User: What is the target, and where does the binder sit on it?

Expert: The target is a bacterial glycosyltransferase family 1 protein, possibly just one domain of it. The modelled site consists mostly of strands, with some loops and a little helix. All structures and outcomes here are computed predictions, untested by experiment.

User: The target sequence is: MRRRFMVCVDNRGYESSLEIRKLYEVLIDRVVEKHHQVRVIDESGEDYLYPEKFFAPVRLPHVTKEKLELMSA

The starting binder is a nanobody: EVQLVESGGGVVQPGGSLRLSCAASGFAIEDYSMKWYRQAAGIERELIARISVTGRISYVDSVKGRFTISRDNSENTMYLQMNSLRAEDTGLYYCAKREGGGPLDPPEYIWGQGTLVTVSS

Backbone model:
């Protein structure tokens, strides 16, 4: 499963598992995206489905993306 | 169809070792968080080990240092190496895949049939 980063812009109802303004890894899952959800590795370290509107896309410079991927290994 | 098949259970003396296998079909094991549970007689299933999609591993305290979870993505198989086995480790061991859902949804799992581990002299 391919991975991307997104920024959390809303955490209402999920305050123990998401922090606003923090980057999260999102596992690309086209099936759930058709239902306006995203698969996110949250603060628990597990992947869960969240409303896609809680996240915004982010474009990362190549260096930044590489550093973040090394940290999540 | 999604299936999990556990194997490798048996009868072993205290202090002994066993290696359990969880063969997966119908999905790629590397794409999901995978877990080992055990169930002793009269007790609810207990999570004992987990490997996340990113490879992060955690164990319940009672098995830390004795059990090692791993996976072989080319064989689509997860393993549990169990060393220094104790009588309290006796039980039915299951591997599990969590079905999708939100963090507040009741968890639903795909389970294997289980493999029996008996630790006795």
């Amino acid at each position: 499963m391919r991975r991307r980063f997104m920024v959390c812009v809303d955490n209402r109802g999920y305050e123990s598992s998401l922090e606003i303004r923090k980057l999260y890894e999102v596992l690309i899952d086209r099936v759930v995206e058709k239902h306006h959800q995203v698969r996110v590795i949250d603060e628990s370290g597990e992947d869960y489905l969240y409303p896609e509107k809680f996240f915004a896309p982010v474009r990362l410079p190549h260096v930044t993306k590489e550093k973040l991927e090394l940290m999540s290994a | 169809e999604v299936q999990l098949v556990e194997s490798g259970g048996g009868v072993v003396q205290p202090g002994g070792s066993l290696r359990l296998s969880c063969a997966a079909s119908g999905f790629a094991i590397e794409d999901y968080s995978m877990k080992w549970y055990r169930q002793a007689a009269g007790i609810e299933r207990e999570l004992i080990a987990r490997i996340s999609v990113t490879g992060r591993i955690s164990y319940v305290d009672s098995v830390k240092g004795r059990f090692t979870i791993s996976r072989d993505n080319s064989e689509n198989t997860m393993y549990l190496q169990m060393n220094s086995l104790r009588a309290e480790d006796t039980g039915l061991y299951y591997c599990a895949k969590r079905e999708g859902g939100g963090p507040l949804d009741p968890p639903e799992y795909i389970w294997g049939q289980g493999t029996l581990v008996t630790v006795s002299s």

How do they meet?

Expert: Numbering runs sequentially along each chain, with no antibody scheme. In the binder's CDR1, D31 meets target M1 and S33 hydrogen-bonds to target E46. In CDR2, R50 forms a salt bridge with that glutamate, and V53 contacts target R3 and L27. In CDR3, G101 pairs its backbone with target L49, P103 rests on target Y14, Y48 and Y50, and L104 also touches Y14.

User: What affinity change is expected from the binder mutations G101E and G102R?

Expert: A predicted decrease, so the start remains the running best. Binder G101 has its backbone bond to target L49, and G102 grazes target Y48 and L49. The variant cannot be placed reliably, leaving it unclear which mutation is responsible.

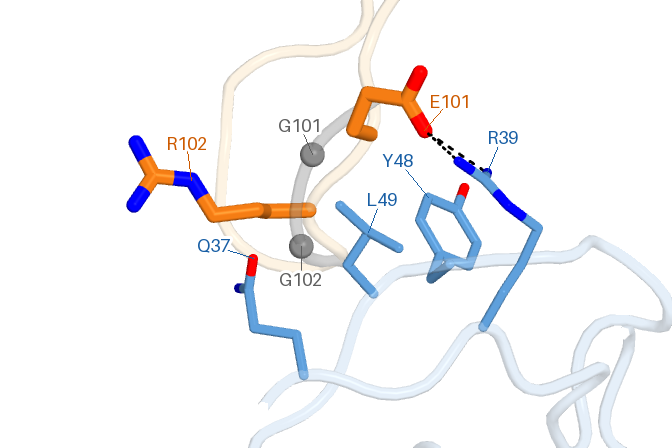
G101E and G102R near target Q37, R39, Y48 and L49, with old side chains gray, new ones orange and target residues blue. These views use one predicted model apiece and draw its polar contacts as dashes; the text counts only contacts that most of the models share.

User: With V53R, does the binder become less sticky?

Expert: Yes, far less sticky in the prediction. The valine lies against target L27, while the arginine variant finds no dependable fit. A long, charged side chain probably suits this hydrophobic spot poorly, especially near target R3.

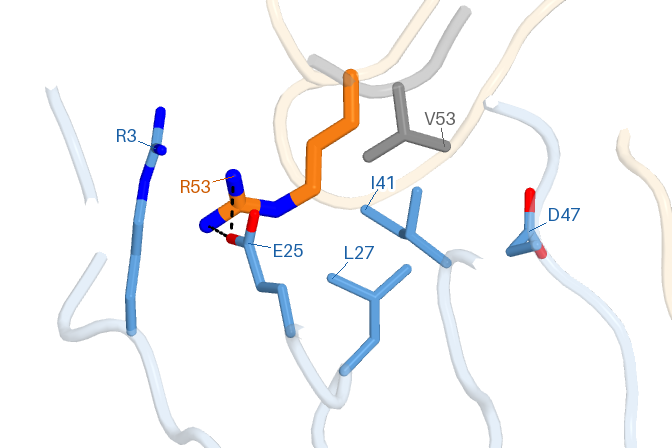
V53R beside target R3, E25, L27, I41 and D47.

User: What happens to binding with R50G and V53I?

Expert: It is predicted to stay about level, and neither is carried forward. Glycine gives up the salt bridge to target E46, but binder K35 forms one, which may compensate. Binder I53 lies against target M1, L27 and D47, suggesting that a slightly larger aliphatic group fits.

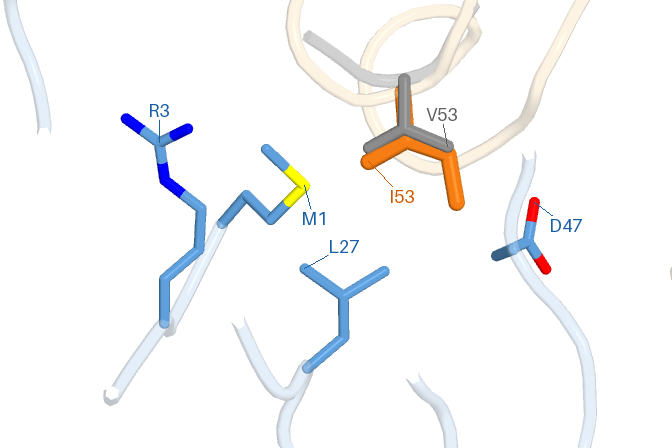
V53I with target M1, R3, L27 and D47.

User: R50K with V53Y: keep or toss?

Expert: Toss; predicted binding is far worse. No trustworthy arrangement replaces the old contacts with target E46, R3 and L27. Lysine preserves the charge at binder position 50, so the bulky tyrosine is the likelier culprit, though it is not tested alone.

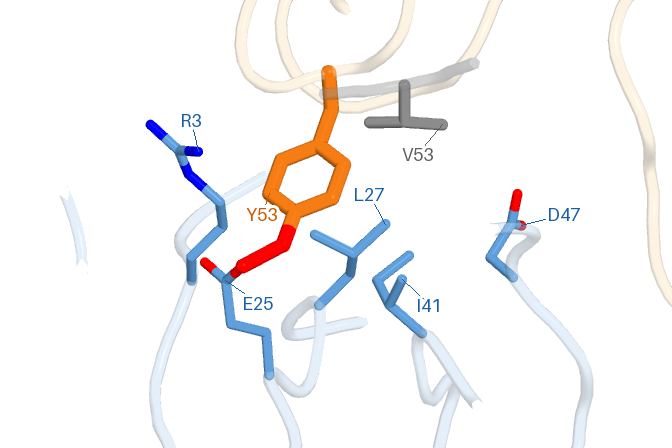
V53Y among target R3, E25, L27, I41 and D47.

User: Tell me plainly whether K35Y with T54V helps or harms.

Expert: Neither, really, by prediction, so the running best stands. Both original residues only skim the target. Binder Y35 now hydrogen-bonds to target E46, and V54 nestles against target R3 and I41, yet these added contacts bring no clear advantage.

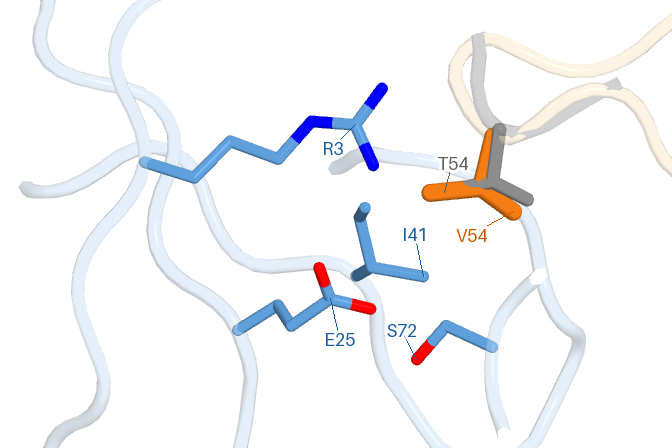
T54V near target R3, E25, I41 and S72.

User: How is affinity expected to change with S33R and G101E?

Expert: A large decrease is predicted. The original residues hydrogen-bond to target E46 and L49, and the variant has no reliable placement. Arginine might seem suited to a glutamate but could be too large for the serine's space; this trial cannot separate the mutations.

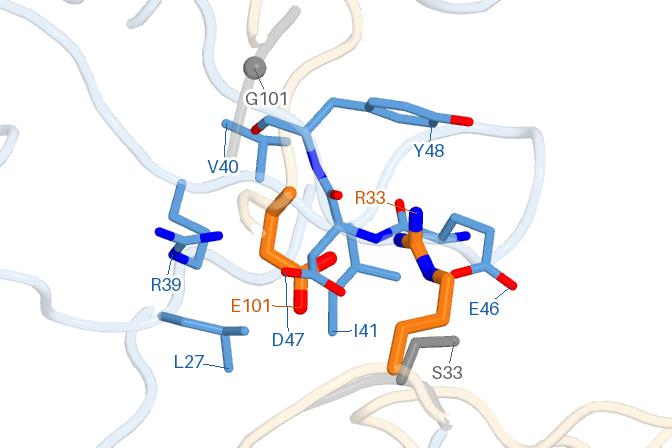
S33R and G101E laid onto the earlier design's pose, with target residues including R39, E46, D47 and Y48.

User: Do T54Y and P103L make the binder less sticky?

Expert: Yes, much less, as modelled. Binder T54 skirts target R3, E25 and I41, while P103 sits against the target's tyrosines. The variant does not dock convincingly. Crowding at 54 or loss of the rigid proline ring could each explain that.

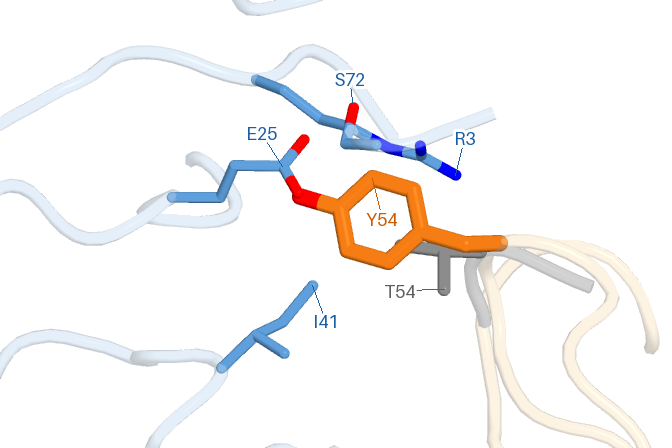
T54Y beside target R3, E25, I41 and S72.

User: What happens when the binder carries S52N and G101E?

Expert: Predicted binding improves, and this becomes the running best. Binder S52 hardly reaches target G45, whereas the longer asparagine hydrogen-bonds to its backbone. Binder E101 keeps the backbone bond to target L49, leans on that leucine and adds a salt bridge to target R39.

Elsewhere, binder K35 gains a salt bridge to target E46, while hydrogen bonds to target M1 and R3 disappear. This trial alone cannot divide the credit, but it shows that G101E can fit despite its earlier pairings.

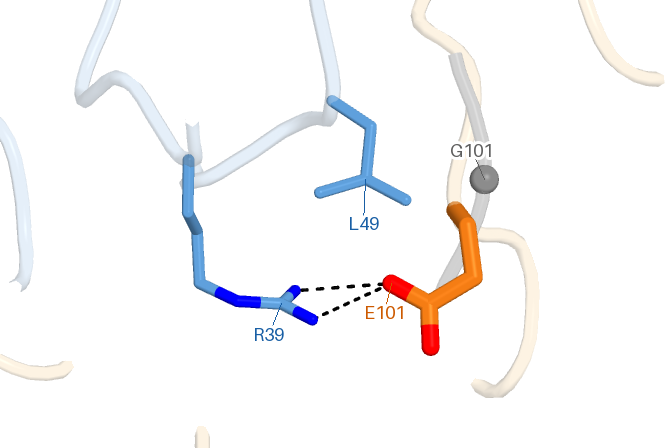
G101E with target R39 and L49.

User: N52S with G102P: keep or toss?

Expert: Toss; computed binding worsens greatly, with no credible placement. Reverting to serine removes the amide that bonds to target G45. Proline also restricts the backbone where glycine brushes target Y48 and L49, so either change could matter.

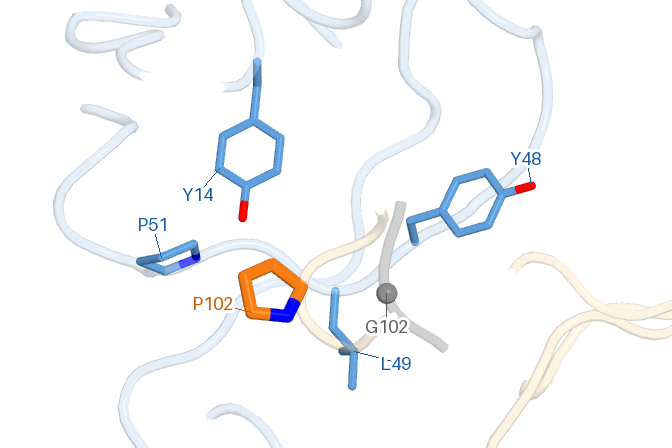
G102P near target Y14, Y48, L49 and P51.

User: Does T54V alone help or harm?

Expert: It helps in the prediction and joins the running best. By now binder T54 already rests on target R3 and I41, as does valine, and binder V53 gains contact with target M1. Swapping a hydroxyl for a methyl plausibly suits I41. The earlier level result includes K35Y and lacks N52 and E101, so the benefit may depend on context.

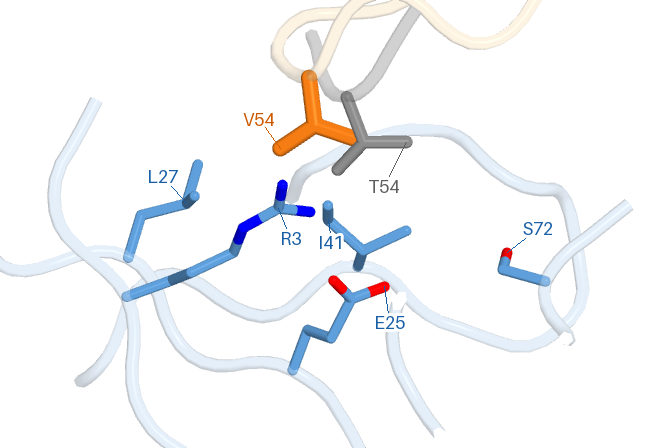
T54V among target R3, E25, L27, I41 and S72.

User: What is the expected affinity change for D31M with P103M?

Expert: A large predicted decrease. Binder M31 loses steady contact with target M1. Binder M103 still reaches target Y14 and Y50 but no longer Y48, and binder R98 loses a salt bridge to target E46. Flexible methionine may fit the tyrosines less well than proline, although D31M could also contribute.

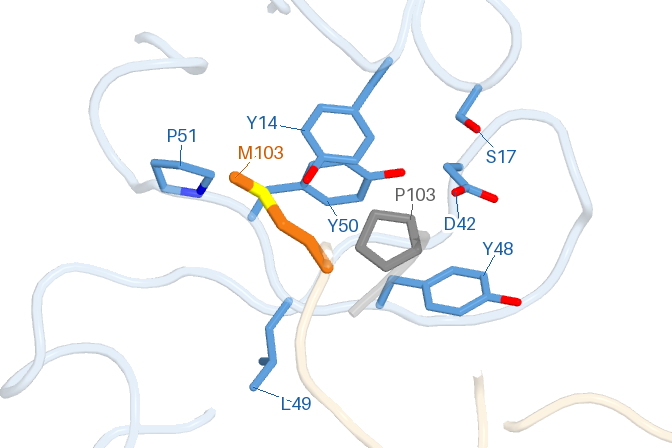
P103M with target residues including Y14, Y48 and Y50.

User: Is the binder less sticky with K35R and R98I?

Expert: Yes, far less, by prediction. In the running best, binder K35 and R98 both form salt bridges to target E46, and R98 also engages target D47 and Y48. The variant's placement is uncertain. Losing a positive charge beside those acids is a plausible cause, but the larger R35 may interfere too.

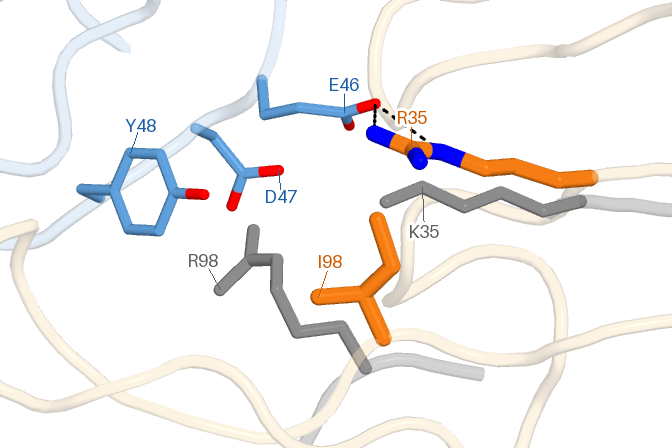
R98I and K35R beside target E46, D47 and Y48.

User: What happens to binding with E101T and L104D?

Expert: It is expected to stay about level, and neither is adopted. Binder T101 retains the backbone bond to target L49 without the salt bridge to R39. Binder D104 stays against target Y14 and adds a hydrogen bond to it. Either both positions are tolerant, or a gain offsets a loss.

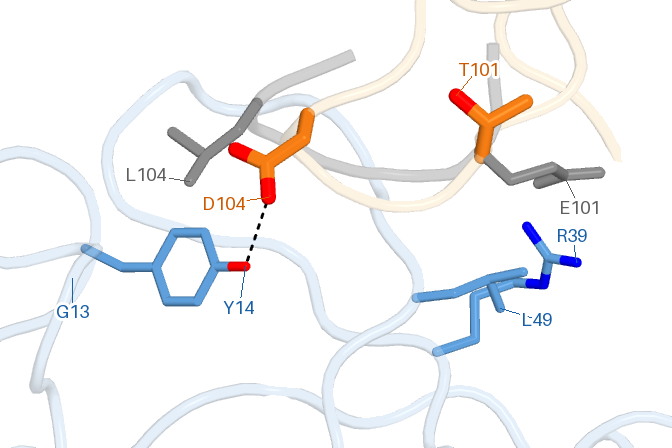
E101T and L104D with target G13, Y14, R39 and L49.

User: N52S by itself: keep or toss?

Expert: Toss; predicted binding falls sharply. Serine loses the hydrogen bond to the backbone of target G45, and binder R56 loses its salt bridge to target E25 and its packing against S72. This isolates the asparagine's value and suggests that it helps position the surrounding CDR2 loop.

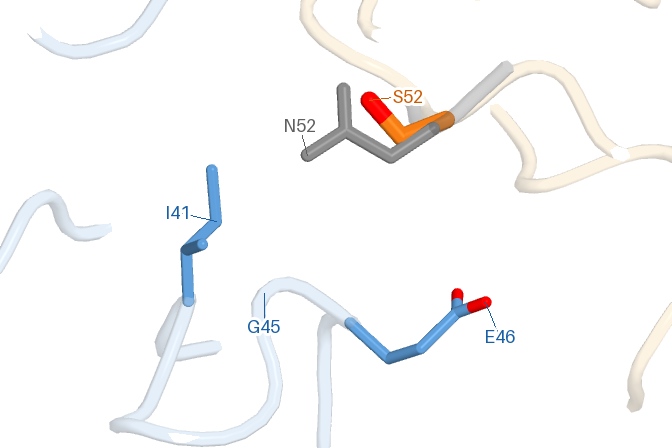
N52S near target I41, G45 and E46.

User: Does N52K help or harm?

Expert: It harms modelled binding severely. The amide that bonds to target G45 is gone, and no convincing complex emerges. Despite target E46 nearby, lysine is probably too long to reproduce that close backbone contact.

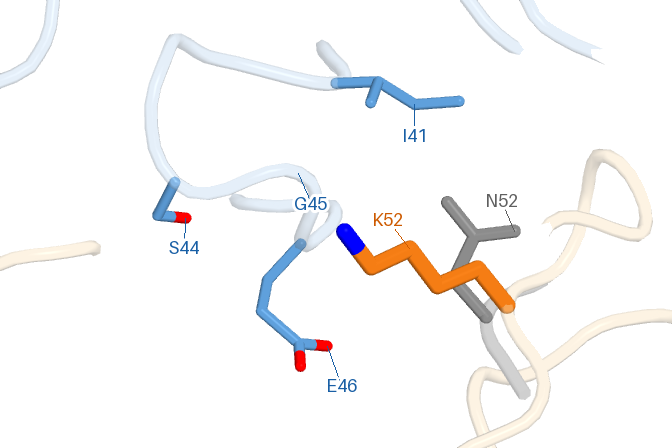
N52K beside target I41, S44, G45 and E46.

User: What affinity change is expected for N52V?

Expert: A large computed decrease. Valine's side chain cannot hydrogen-bond and only grazes target G45 and E46, while binder V53 loses contact with target I41 and D47. Taken with serine and lysine, this suggests that position 52 needs both suitable reach and a polar tip.

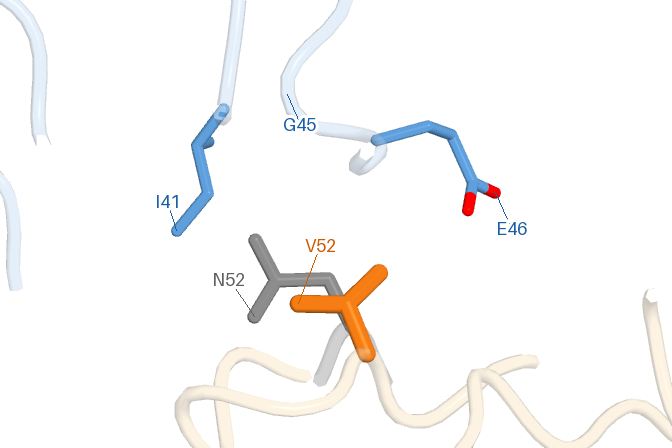
N52V with target I41, G45 and E46.

User: Do R98N and L104W leave the binder less sticky?

Expert: Yes, much less sticky, as predicted. Binder N98 scarcely reaches target E46, giving up arginine's salt bridges to E46 and D47 and its contact with Y48. Binder W104 lies on target Y14 as leucine does. The contacts point toward R98N, without isolating it.

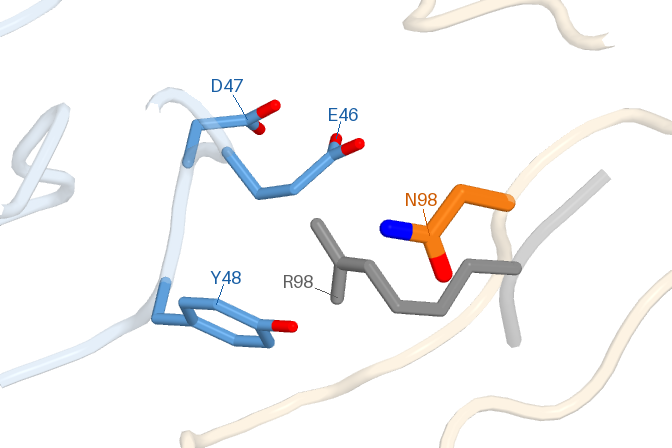
R98N near target E46, D47 and Y48.

User: What happens with E30D and G100S?

Expert: Predicted binding improves, and both enter the running best. Binder E30 has no lasting target contact, and D30 only brushes target M1. Neither glycine nor serine at 100 engages the target steadily, and binder V53 loses its contact with M1. The contacts do not explain this gain.

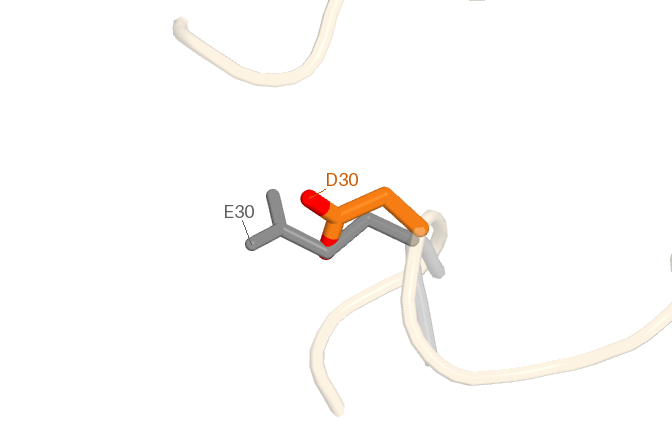
E30D, with no target residue close enough to be drawn.

User: Which design is best overall?

Expert: The one carrying E30D, S52N, T54V, G100S and G101E. It is predicted to bind far better than the start, and its interface is modelled with confidence.

Its sequence is: EVQLVESGGGVVQPGGSLRLSCAASGFAIDDYSMKWYRQAAGIERELIARINVVGRISYVDSVKGRFTISRDNSENTMYLQMNSLRAEDTGLYYCAKRESEGPLDPPEYIWGQGTLVTVSS

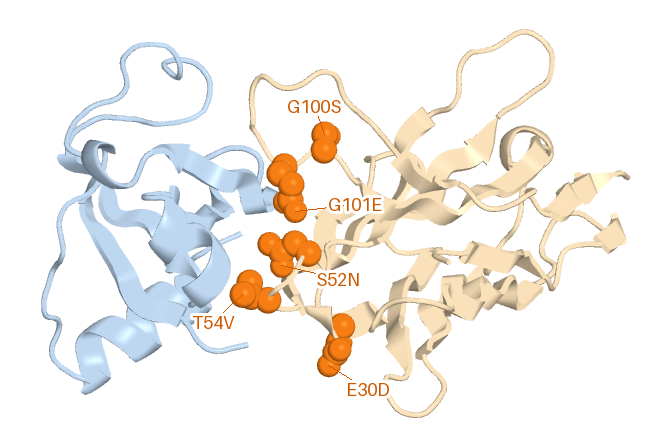
The whole final complex, with the target pale blue, the binder pale orange and side chains that differ from the start as orange spheres.

User: What does this target want from a binder?

Expert: The predictions favor positive and polar groups around target E46 and D47. Binder K35, R50 and R98 form salt bridges to E46, S33 hydrogen-bonds to it, and R98 also holds D47 and Y48. Both variants lacking R98 fare far worse, though each carries another mutation, while R50 appears more dispensable.

In CDR2, the clearest preference is asparagine at 52, reaching the backbone of target G45. Modest aliphatic side chains suit the surface around target L27 and I41: valine or perhaps isoleucine at 53, and valine at 54. Binder R56 extends the interface to target E25, E69, S72 and A73.

In CDR3, the predictions favor proline at 103 against target Y14, Y48 and Y50, and a backbone bond from 101 to target L49. Glutamate there adds a salt bridge to target R39, although threonine paired with aspartate at 104 does about as well. Binder D30 and S100 are favored as a pair, for unclear reasons.

The predictions argue against serine, lysine or valine at 52 and arginine at 53. Less certainly, because the evidence comes from paired mutations, they also disfavor bulky residues at 33, 53 and 54, and replacing binder R98, G102 or P103.